The binder covers a mostly helical surface of a phage tail assembly protein, where a hydrophobic patch lies among acidic and basic side chains. The binder itself is a helical miniprotein of 66 residues.

Target sequence: MESLLDSMTITLSRPFIIKGESCDTITIREPKLRDRIMFSNDKSGLEERTATMLARLANLEREDLYALPACDYDQIEAAFNELVKHPKDRHQI

Starting binder: QSLEAEAEEVYRRYRRLGGSAEPFIGADIDLIRETIEFADSVNDPAAIVLLQMLLRRKEREEAANQ

Structure prediction before any mutation:
């Protein structure tokens, strides 16, 4: 599992089909100020706003996230929580 | 002491502790929901995501205990 300074890659619990391709991993990029601003401007319900932001960071559609097993969505949330910390405070994988 | 005031205090402690979840762990479901609303009012998606994860865990725990 590779963890770069500006992204984290999670390993899915099972292969997942995205646009006809089987994927074993999802990579989440570090959020930027623009992402916080876009989150603030989103008028959807809070759960949908969260999913929209995480999908953007993962370069996926929100519907792709809705189809994930809950344990894999939880991994995406955990990666986000690490990426918002100063790099020195992040957990090593 | 209002629930809103308590939620703001819990949120401020979370930030004073450098983003540690510790202040949220003992909060009941109503306090967690109120704290989510406060975090949203200050545009803090990091706090919101963490609190949403904790809320789901608390809800599962309450369902299992009933």
């Amino acid at each position: 599992m590779e963890s770069l300074l500006d992204s984290m890659t999670i390993t899915l619990s099972r292969p997942f089909i995205i646009k006809g391709e089987s994927c074993d991993t999802i990579t989440i990029r570090e959020p930027k100020l623009r992402d916080r601003i876009m989150f603030s401007n989103d008028k959807s319900g809070l759960e949908e706003r969260t999913a929209t932001m995480l999908a953007r960071l993962a370069n996926l559609e929100r519907e792709d996230l809705y189809a994930l097993p809950a344990c894999d969505y939880d991994q995406i949330e955990a990666a986000f929580n690490e990426l918002v910390k100063h790099p020195k405070d992040r957990h090593q994988i | 002491q209002s629930l809103e005031a308590e939620a703001e205090e819990v949120y401020r402690r979370y930030r004073r502790l450098g983003g540690s979840a510790e202040p949220f762990i003992g909060a009941d479901i109503d306090l967690i929901r109120e704290t989510i609303e406060f975090a949203d009012s200050v545009n803090d998606p990091a706090a919101i995501v963490l609190l949403q994860m904790l809320l789901r865990r608390k809800e599962r725990e309450e369902a299992a205990n009933q």

The binder's fourth helix supplies most of the starting interface. Its P45 rests against target R36, F39 and M53, A46 against target V84, I48 against target F39 and L46, and V49 against target E77 and F80. Further along, binder Q52 hydrogen-bonds to target T50, binder M53 touches target E77, and binder R56 forms salt bridges with target D74 and E77. Binder D40, in the third helix, pairs with target R49, while loop residue N43 touches target S40 and hydrogen-bonds to the backbone of target R36.

All structures and effects on binding here are computed predictions, presumably reasonable but never measured.

Where does the mutant with D40E, I48V and Q52A land relative to the starting design? Far below it in predicted binding. E40 keeps the salt bridge to target R49, but the shorter V48 loses target F39, and A52 gives up the hydrogen bond to target T50 and only grazes E47. A new salt bridge from binder R56 to target E47 does not compensate. Thinner contact along the fourth helix is a plausible cause, though no swap is tested alone.

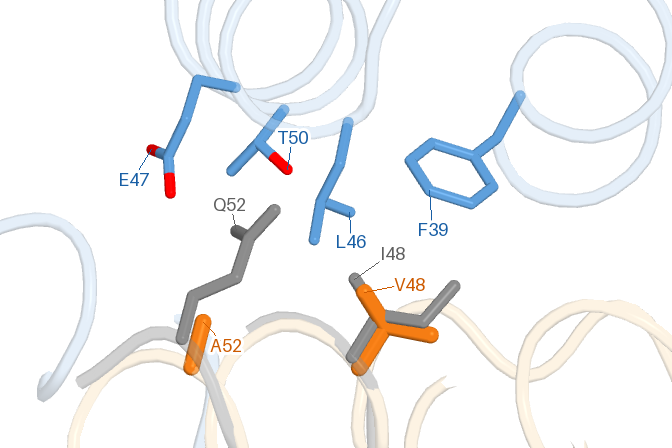
Binder swaps I48V and Q52A, with old side chains in gray, new ones in orange, and target F39, L46, E47 and T50 in blue. In every panel, a dashed line is a polar contact in that particular model; the text goes by what most predictions agree on, which may be fewer bonds.

Should a mutant with A46I, I48R and R56K be a priority to make? No, predicted binding falls sharply. It has no reliable placement on the target, so its contacts are unknown. Isoleucine may crowd the spot where alanine meets target V84, arginine brings charge to the hydrophobic target F39 and L46, and lysine may span target D74 and E77 less well than arginine.

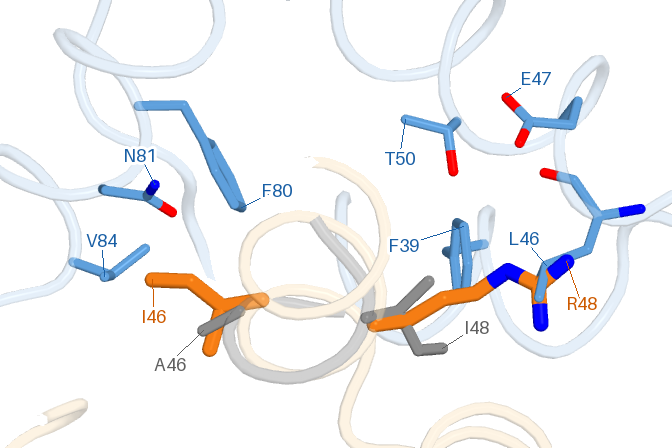
A46I and I48R laid onto the earlier design's pose, near target F39, L46, F80 and V84.

What happens to binding with A46V and Q52L? It is predicted to drop steeply, and no trustworthy complex emerges. Leucine cannot reproduce the hydrogen bond from binder Q52 to target T50. Valine, like isoleucine, puts a branched side chain where alanine meets target V84, which suggests limited room at binder position 46.

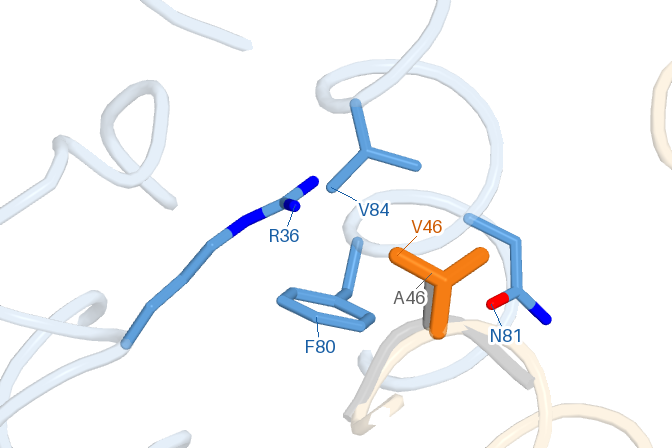
A46V beside target R36, F80, N81 and V84.

True or false: D40Y with V49N changes binding very little. False; modelled binding deteriorates greatly, and the binder's position becomes uncertain. Tyrosine removes the charge that pairs with target R49. Asparagine puts a polar amide where valine lies against target E77 and F80, and burying an amide without hydrogen-bond partners is usually costly. Either swap could be responsible.

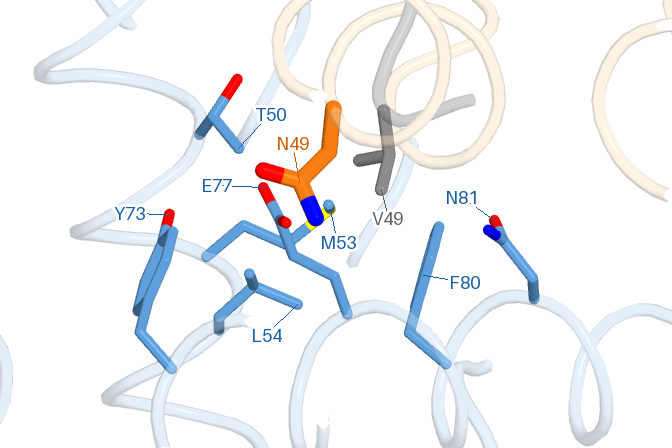
V49N laid onto the earlier design's pose, among target T50, M53, E77 and F80.

Where does the combination of D40Y, N43Y and P45Y stand against the starting design? Below it, by prediction. Y45 keeps proline's partners and also reaches target F80 and V84, and the fourth helix picks up contacts with target T50 and E47. However, Y40 trades the salt bridge to target R49 for contact with L46, and Y43 has no lasting partner. The added contact apparently does not repay the lost polar bonds.

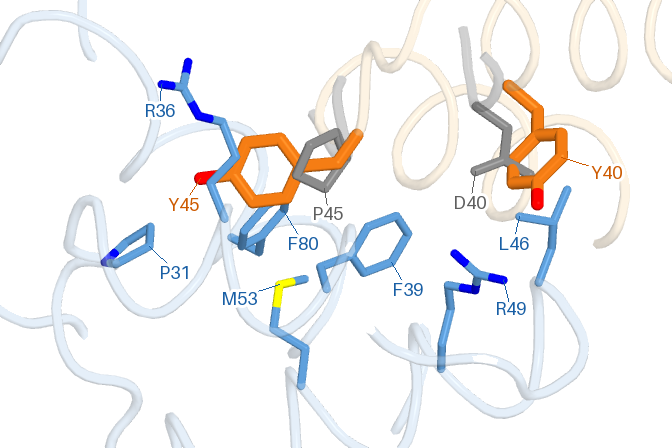
P45Y and D40Y with target R36, F39, L46, R49, M53 and F80.

Does N43Y with I48V deserve priority? No, binding is expected to fall. Y43 still touches target S40 but loses the hydrogen bond to the backbone of target R36. Here V48 retains both target F39 and L46, and binder I36 also reaches L46. The missing hydrogen bond is a reasonable suspect, although the smaller valine may contribute.

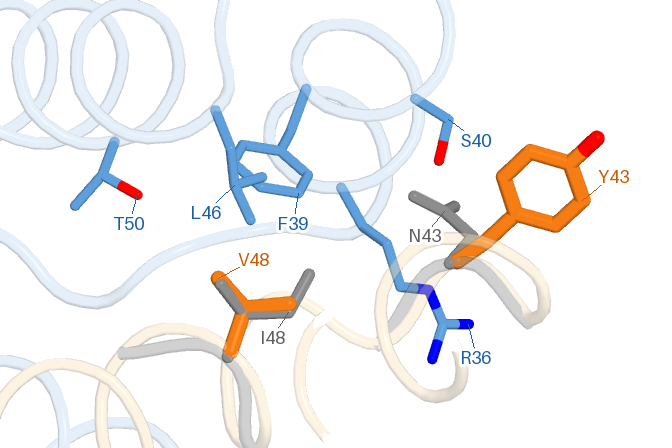
I48V and N43Y beside target R36, F39, S40 and L46.

How does binding respond to P45D and V49R? The prediction is a large loss, with no dependable bound arrangement. In the starting design these positions cover target F39, M53 and F80, the middle of the hydrophobic patch. Each new charge has an opposite charge nearby, target R36 or E77, but shedding water to enter this patch probably costs more than pairing would return.

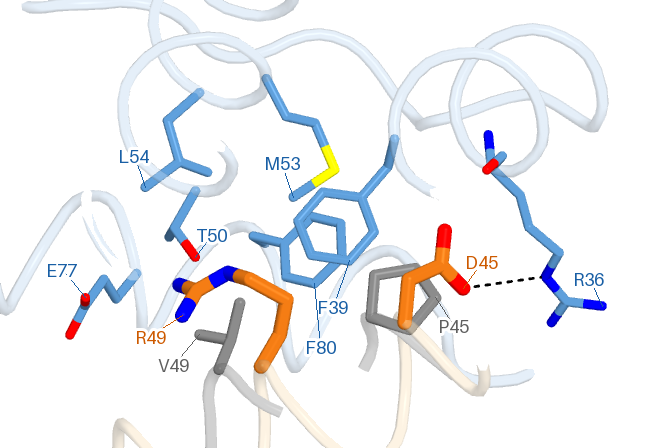
V49R and P45D with target R36, F39, M53, E77 and F80.

True or false: P45L, L50I and R56F together leave binding much as it is. False; computed binding is far weaker, and the mutant cannot be placed with confidence. Phenylalanine cannot form arginine's salt bridges to target D74 and E77. Leucine replaces a compact proline suited to the start of a helix, while binder L50 only brushes target N81 to begin with. Their separate effects are unknown.

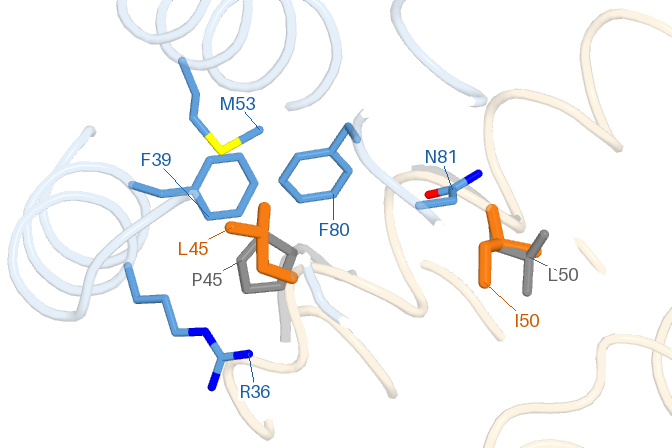
P45L and L50I near target R36, F39, M53, F80 and N81.

Where does the mutant with L17Q and M53R land? Above the starting design in predicted binding, so it becomes the current lead. Binder M53 touches only target E77, whereas R53 lies along E77 and A78 and takes over the salt bridge to target D74 from binder R56. The backbone of binder A46 also gains a hydrogen bond to target N81. A long, positive side chain plausibly suits this acidic stretch. Position 17, in the first helix, has no stable target contact before or after, though an indirect effect is possible.

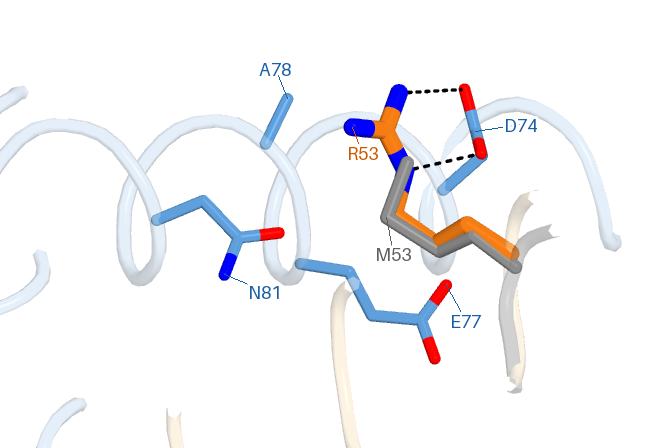
M53R beside target D74, E77, A78 and N81.

Should G19L with R53H be made ahead of the current lead? Yes, predicted binding rises, and both swaps carry forward. In a binder loop, G19 has no regular partner, but L19 reaches target V84 and K85. H53 exchanges the salt bridge to target D74 for simple contact and hydrogen-bonds to target E77. Binder R56 regains D74, while the backbone bond to target N81 disappears. The added nonpolar contact may drive the gain, so histidine is not shown to beat arginine.

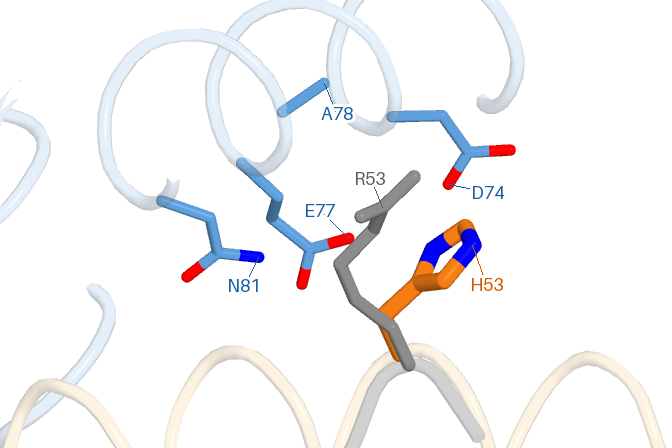
R53H beside target D74, E77, A78 and N81.

What happens to binding when I48V and Q52R enter this lead? It is predicted to go down a long way. V48 holds target L46 but loses F39. R52 leaves target T50, giving up the hydrogen bond, to lie along L46 and form a salt bridge with E47. In this background, the new charge pair seems a poor exchange for what is lost.

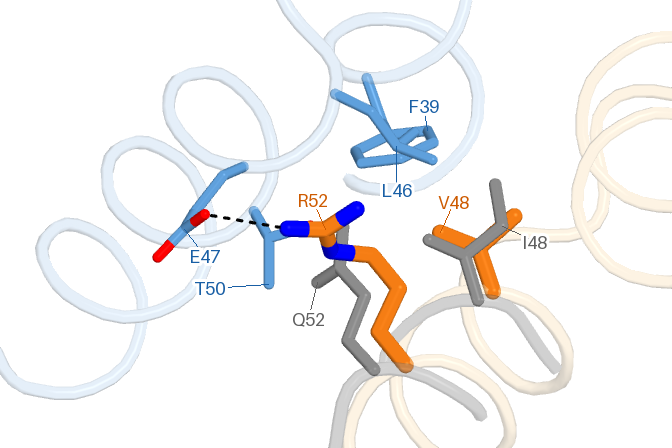
Q52R and I48V with target F39, L46, E47 and T50.

True or false: L19V with P45V makes little difference to binding. False; modelled binding weakens. V45 keeps proline's contacts with target R36, F39 and M53, and binder H53 adds contact with target E77, but the shorter V19 no longer holds target V84 and K85. This fits a need for reach at position 19, although losing proline's rigidity could also matter.

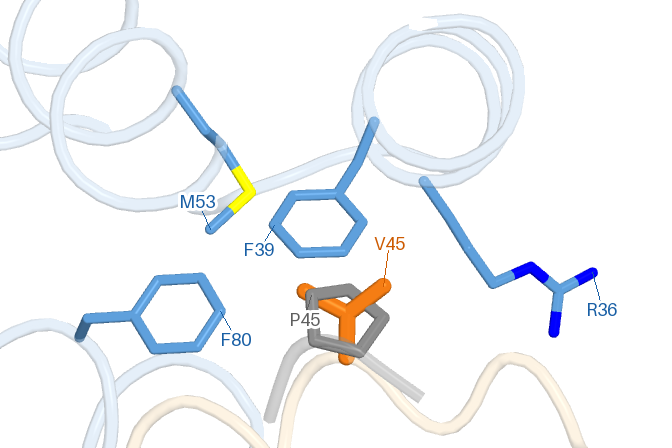
P45V against target R36, F39, M53 and F80.

Where does V49I with Q52M stand relative to the current lead? Below it, according to the prediction. I49 adds contact with target T50, while M52 loses the hydrogen bond there and shifts to target L46 and E47. Binder R56 turns from target D74 and E77 to E47. These polar losses may outweigh the gains, which include binder P45 reaching target F80 and binder N43 bonding to the backbone of target S40.

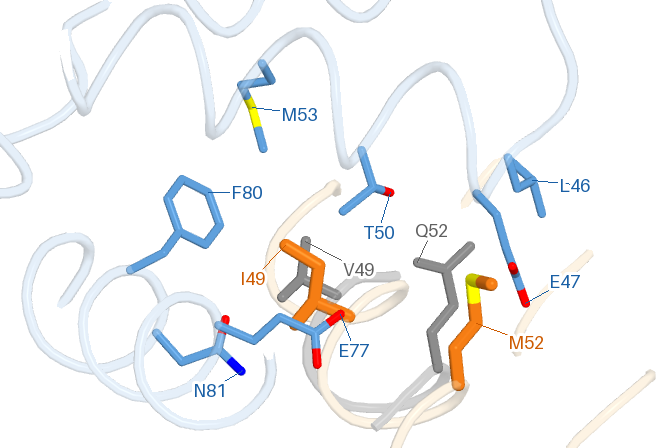
V49I and Q52M among target L46, E47, T50, E77 and F80.

Is D44R with R56Q worth prioritizing? No, expected binding falls greatly, and the complex has no convincing geometry. In the current lead, R56 touches target Y73 and pairs with D74 and E77, salt bridges that neutral glutamine cannot make. Binder D44 has no persistent target contact, but an aspartate just before a helix often stabilizes it, so reversing that charge may do harm too.

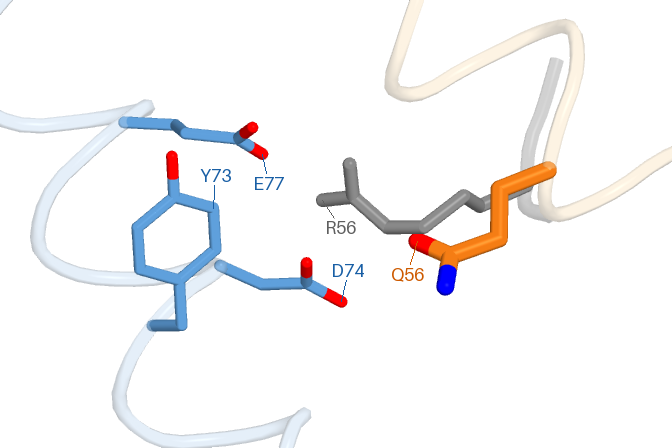
R56Q beside target Y73, D74 and E77.

What do G18A, A46G and H53R do to binding? They are predicted to raise it, and this mutant becomes the current lead. In the binder loop, G18 only skims target K85, whereas A18 meets target D89. G46 gives up contact with target V84, and its backbone hydrogen-bonds to target N81. R53 drops histidine's contact with target D74 and bond to E77, instead lying along E77 and A78 and bonding to N81. Binder Q52 sits less snugly on target T50 but keeps its hydrogen bond. Glycine may let the helix approach N81 more closely, but the credit belongs to the set.

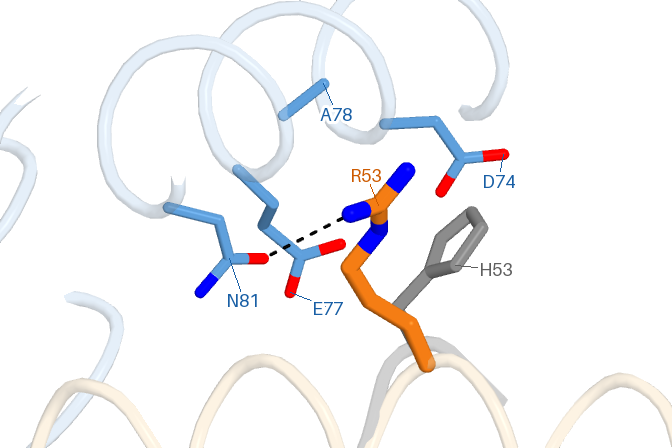
H53R with target D74, E77, A78 and N81.

True or false: compared with the current lead, T35I with Q52R changes binding very little. True, as predicted here, and the lead stays. Position 35, in the third helix, does not engage the target with either residue. R52 replaces the hydrogen bond to target T50 with a salt bridge to E47. Binder P45 gains target F80, while binder R53 loses its bond to target N81. The trades appear roughly to cancel.

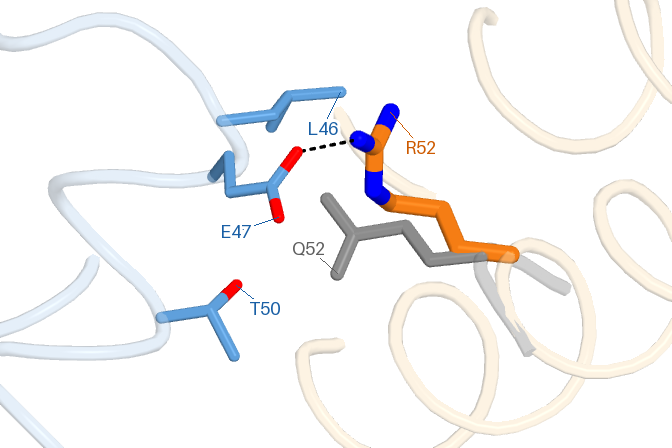
Q52R beside target L46, E47 and T50.

Where does the mutant with I29A, I48V and Q52R land? About level with the current lead in predicted binding, so it is not carried forward. Binder position 29 stays out of the interface. V48 again loses target F39, R52 leaves target T50 for L46 and a salt bridge with E47, and binder P45 gains target F80. The same swaps at 48 and 52 are very costly in the previous lead. The changed background or I29A may cushion them, but the contacts do not settle why.

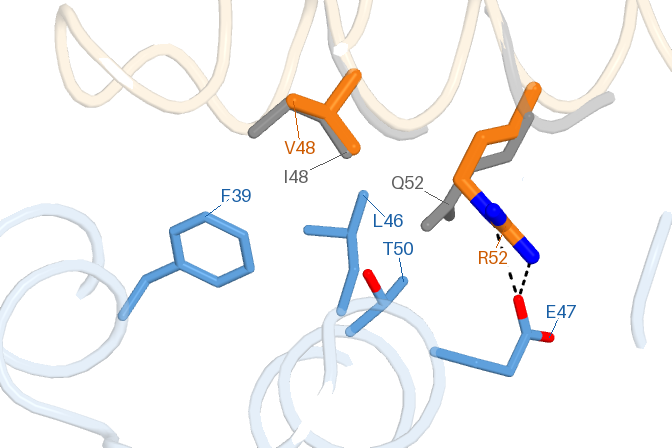
Q52R and I48V near target F39, L46, E47 and T50.

Should L19F, D40K and I48V together take priority? No, computed binding drops sharply, leaving the binder without a reliable position. Lysine puts a positive charge where aspartate pairs with target R49, so repulsion is a likely factor. Phenylalanine may also fit target V84 and K85 less well than leucine, and valine offers less surface to target F39.

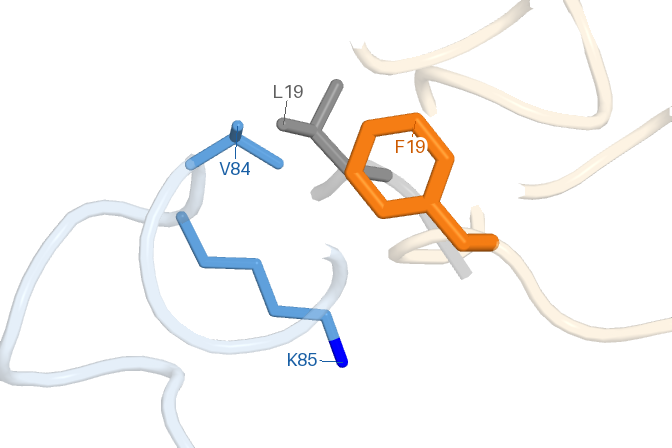
L19F laid onto the earlier design's pose, beside target V84 and K85.

The best design overall carries L17Q, G18A, G19L, A46G and M53R. Its predicted binding is far better than that of the start, and its interface is modelled with confidence.

Final binder: QSLEAEAEEVYRRYRRQALSAEPFIGADIDLIRETIEFADSVNDPGAIVLLQRLLRRKEREEAANQ

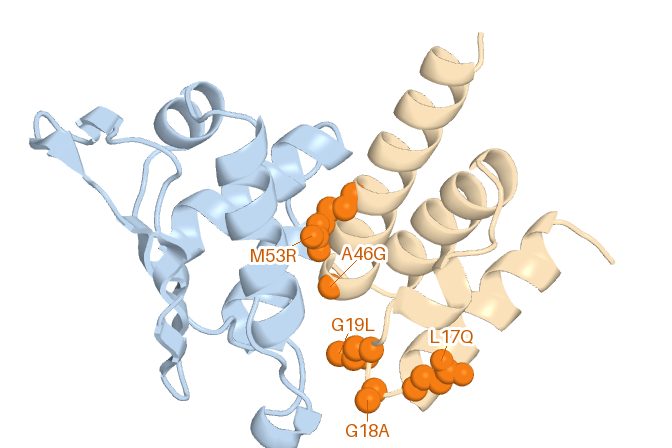
The whole final complex, with the target in pale blue, the binder in pale orange, and side chains that differ from the start as orange spheres.

Against this target, the predictions favor a compact nonpolar center on the binder's fourth helix, with P45, I48 and V49 covering target F39, L46, M53 and F80. Position 46 does best small, as glycine or alanine, whose backbone can bond to target N81. Loop residues A18 and L19 extend the interface to target D89, V84 and K85.

Around that center, they favor matched polar groups: binder D40 for target R49, N43 for the backbone of target R36, and R56 for the target's acidic residues around E77. Arginine or histidine at binder position 53 suits the same acidic stretch. Binder Q52 serves target T50, with arginine an even trade only in mutants of the final design.

Because the swaps come in groups, the warnings are inferences. The predictions argue against charged or strongly polar residues at binder positions 45, 48 and 49, branched ones at 46, and a side chain shorter than leucine at 19. They also disfavor giving up the hydrogen bond at 43, the negative charge at 40 or the positive charge at 56.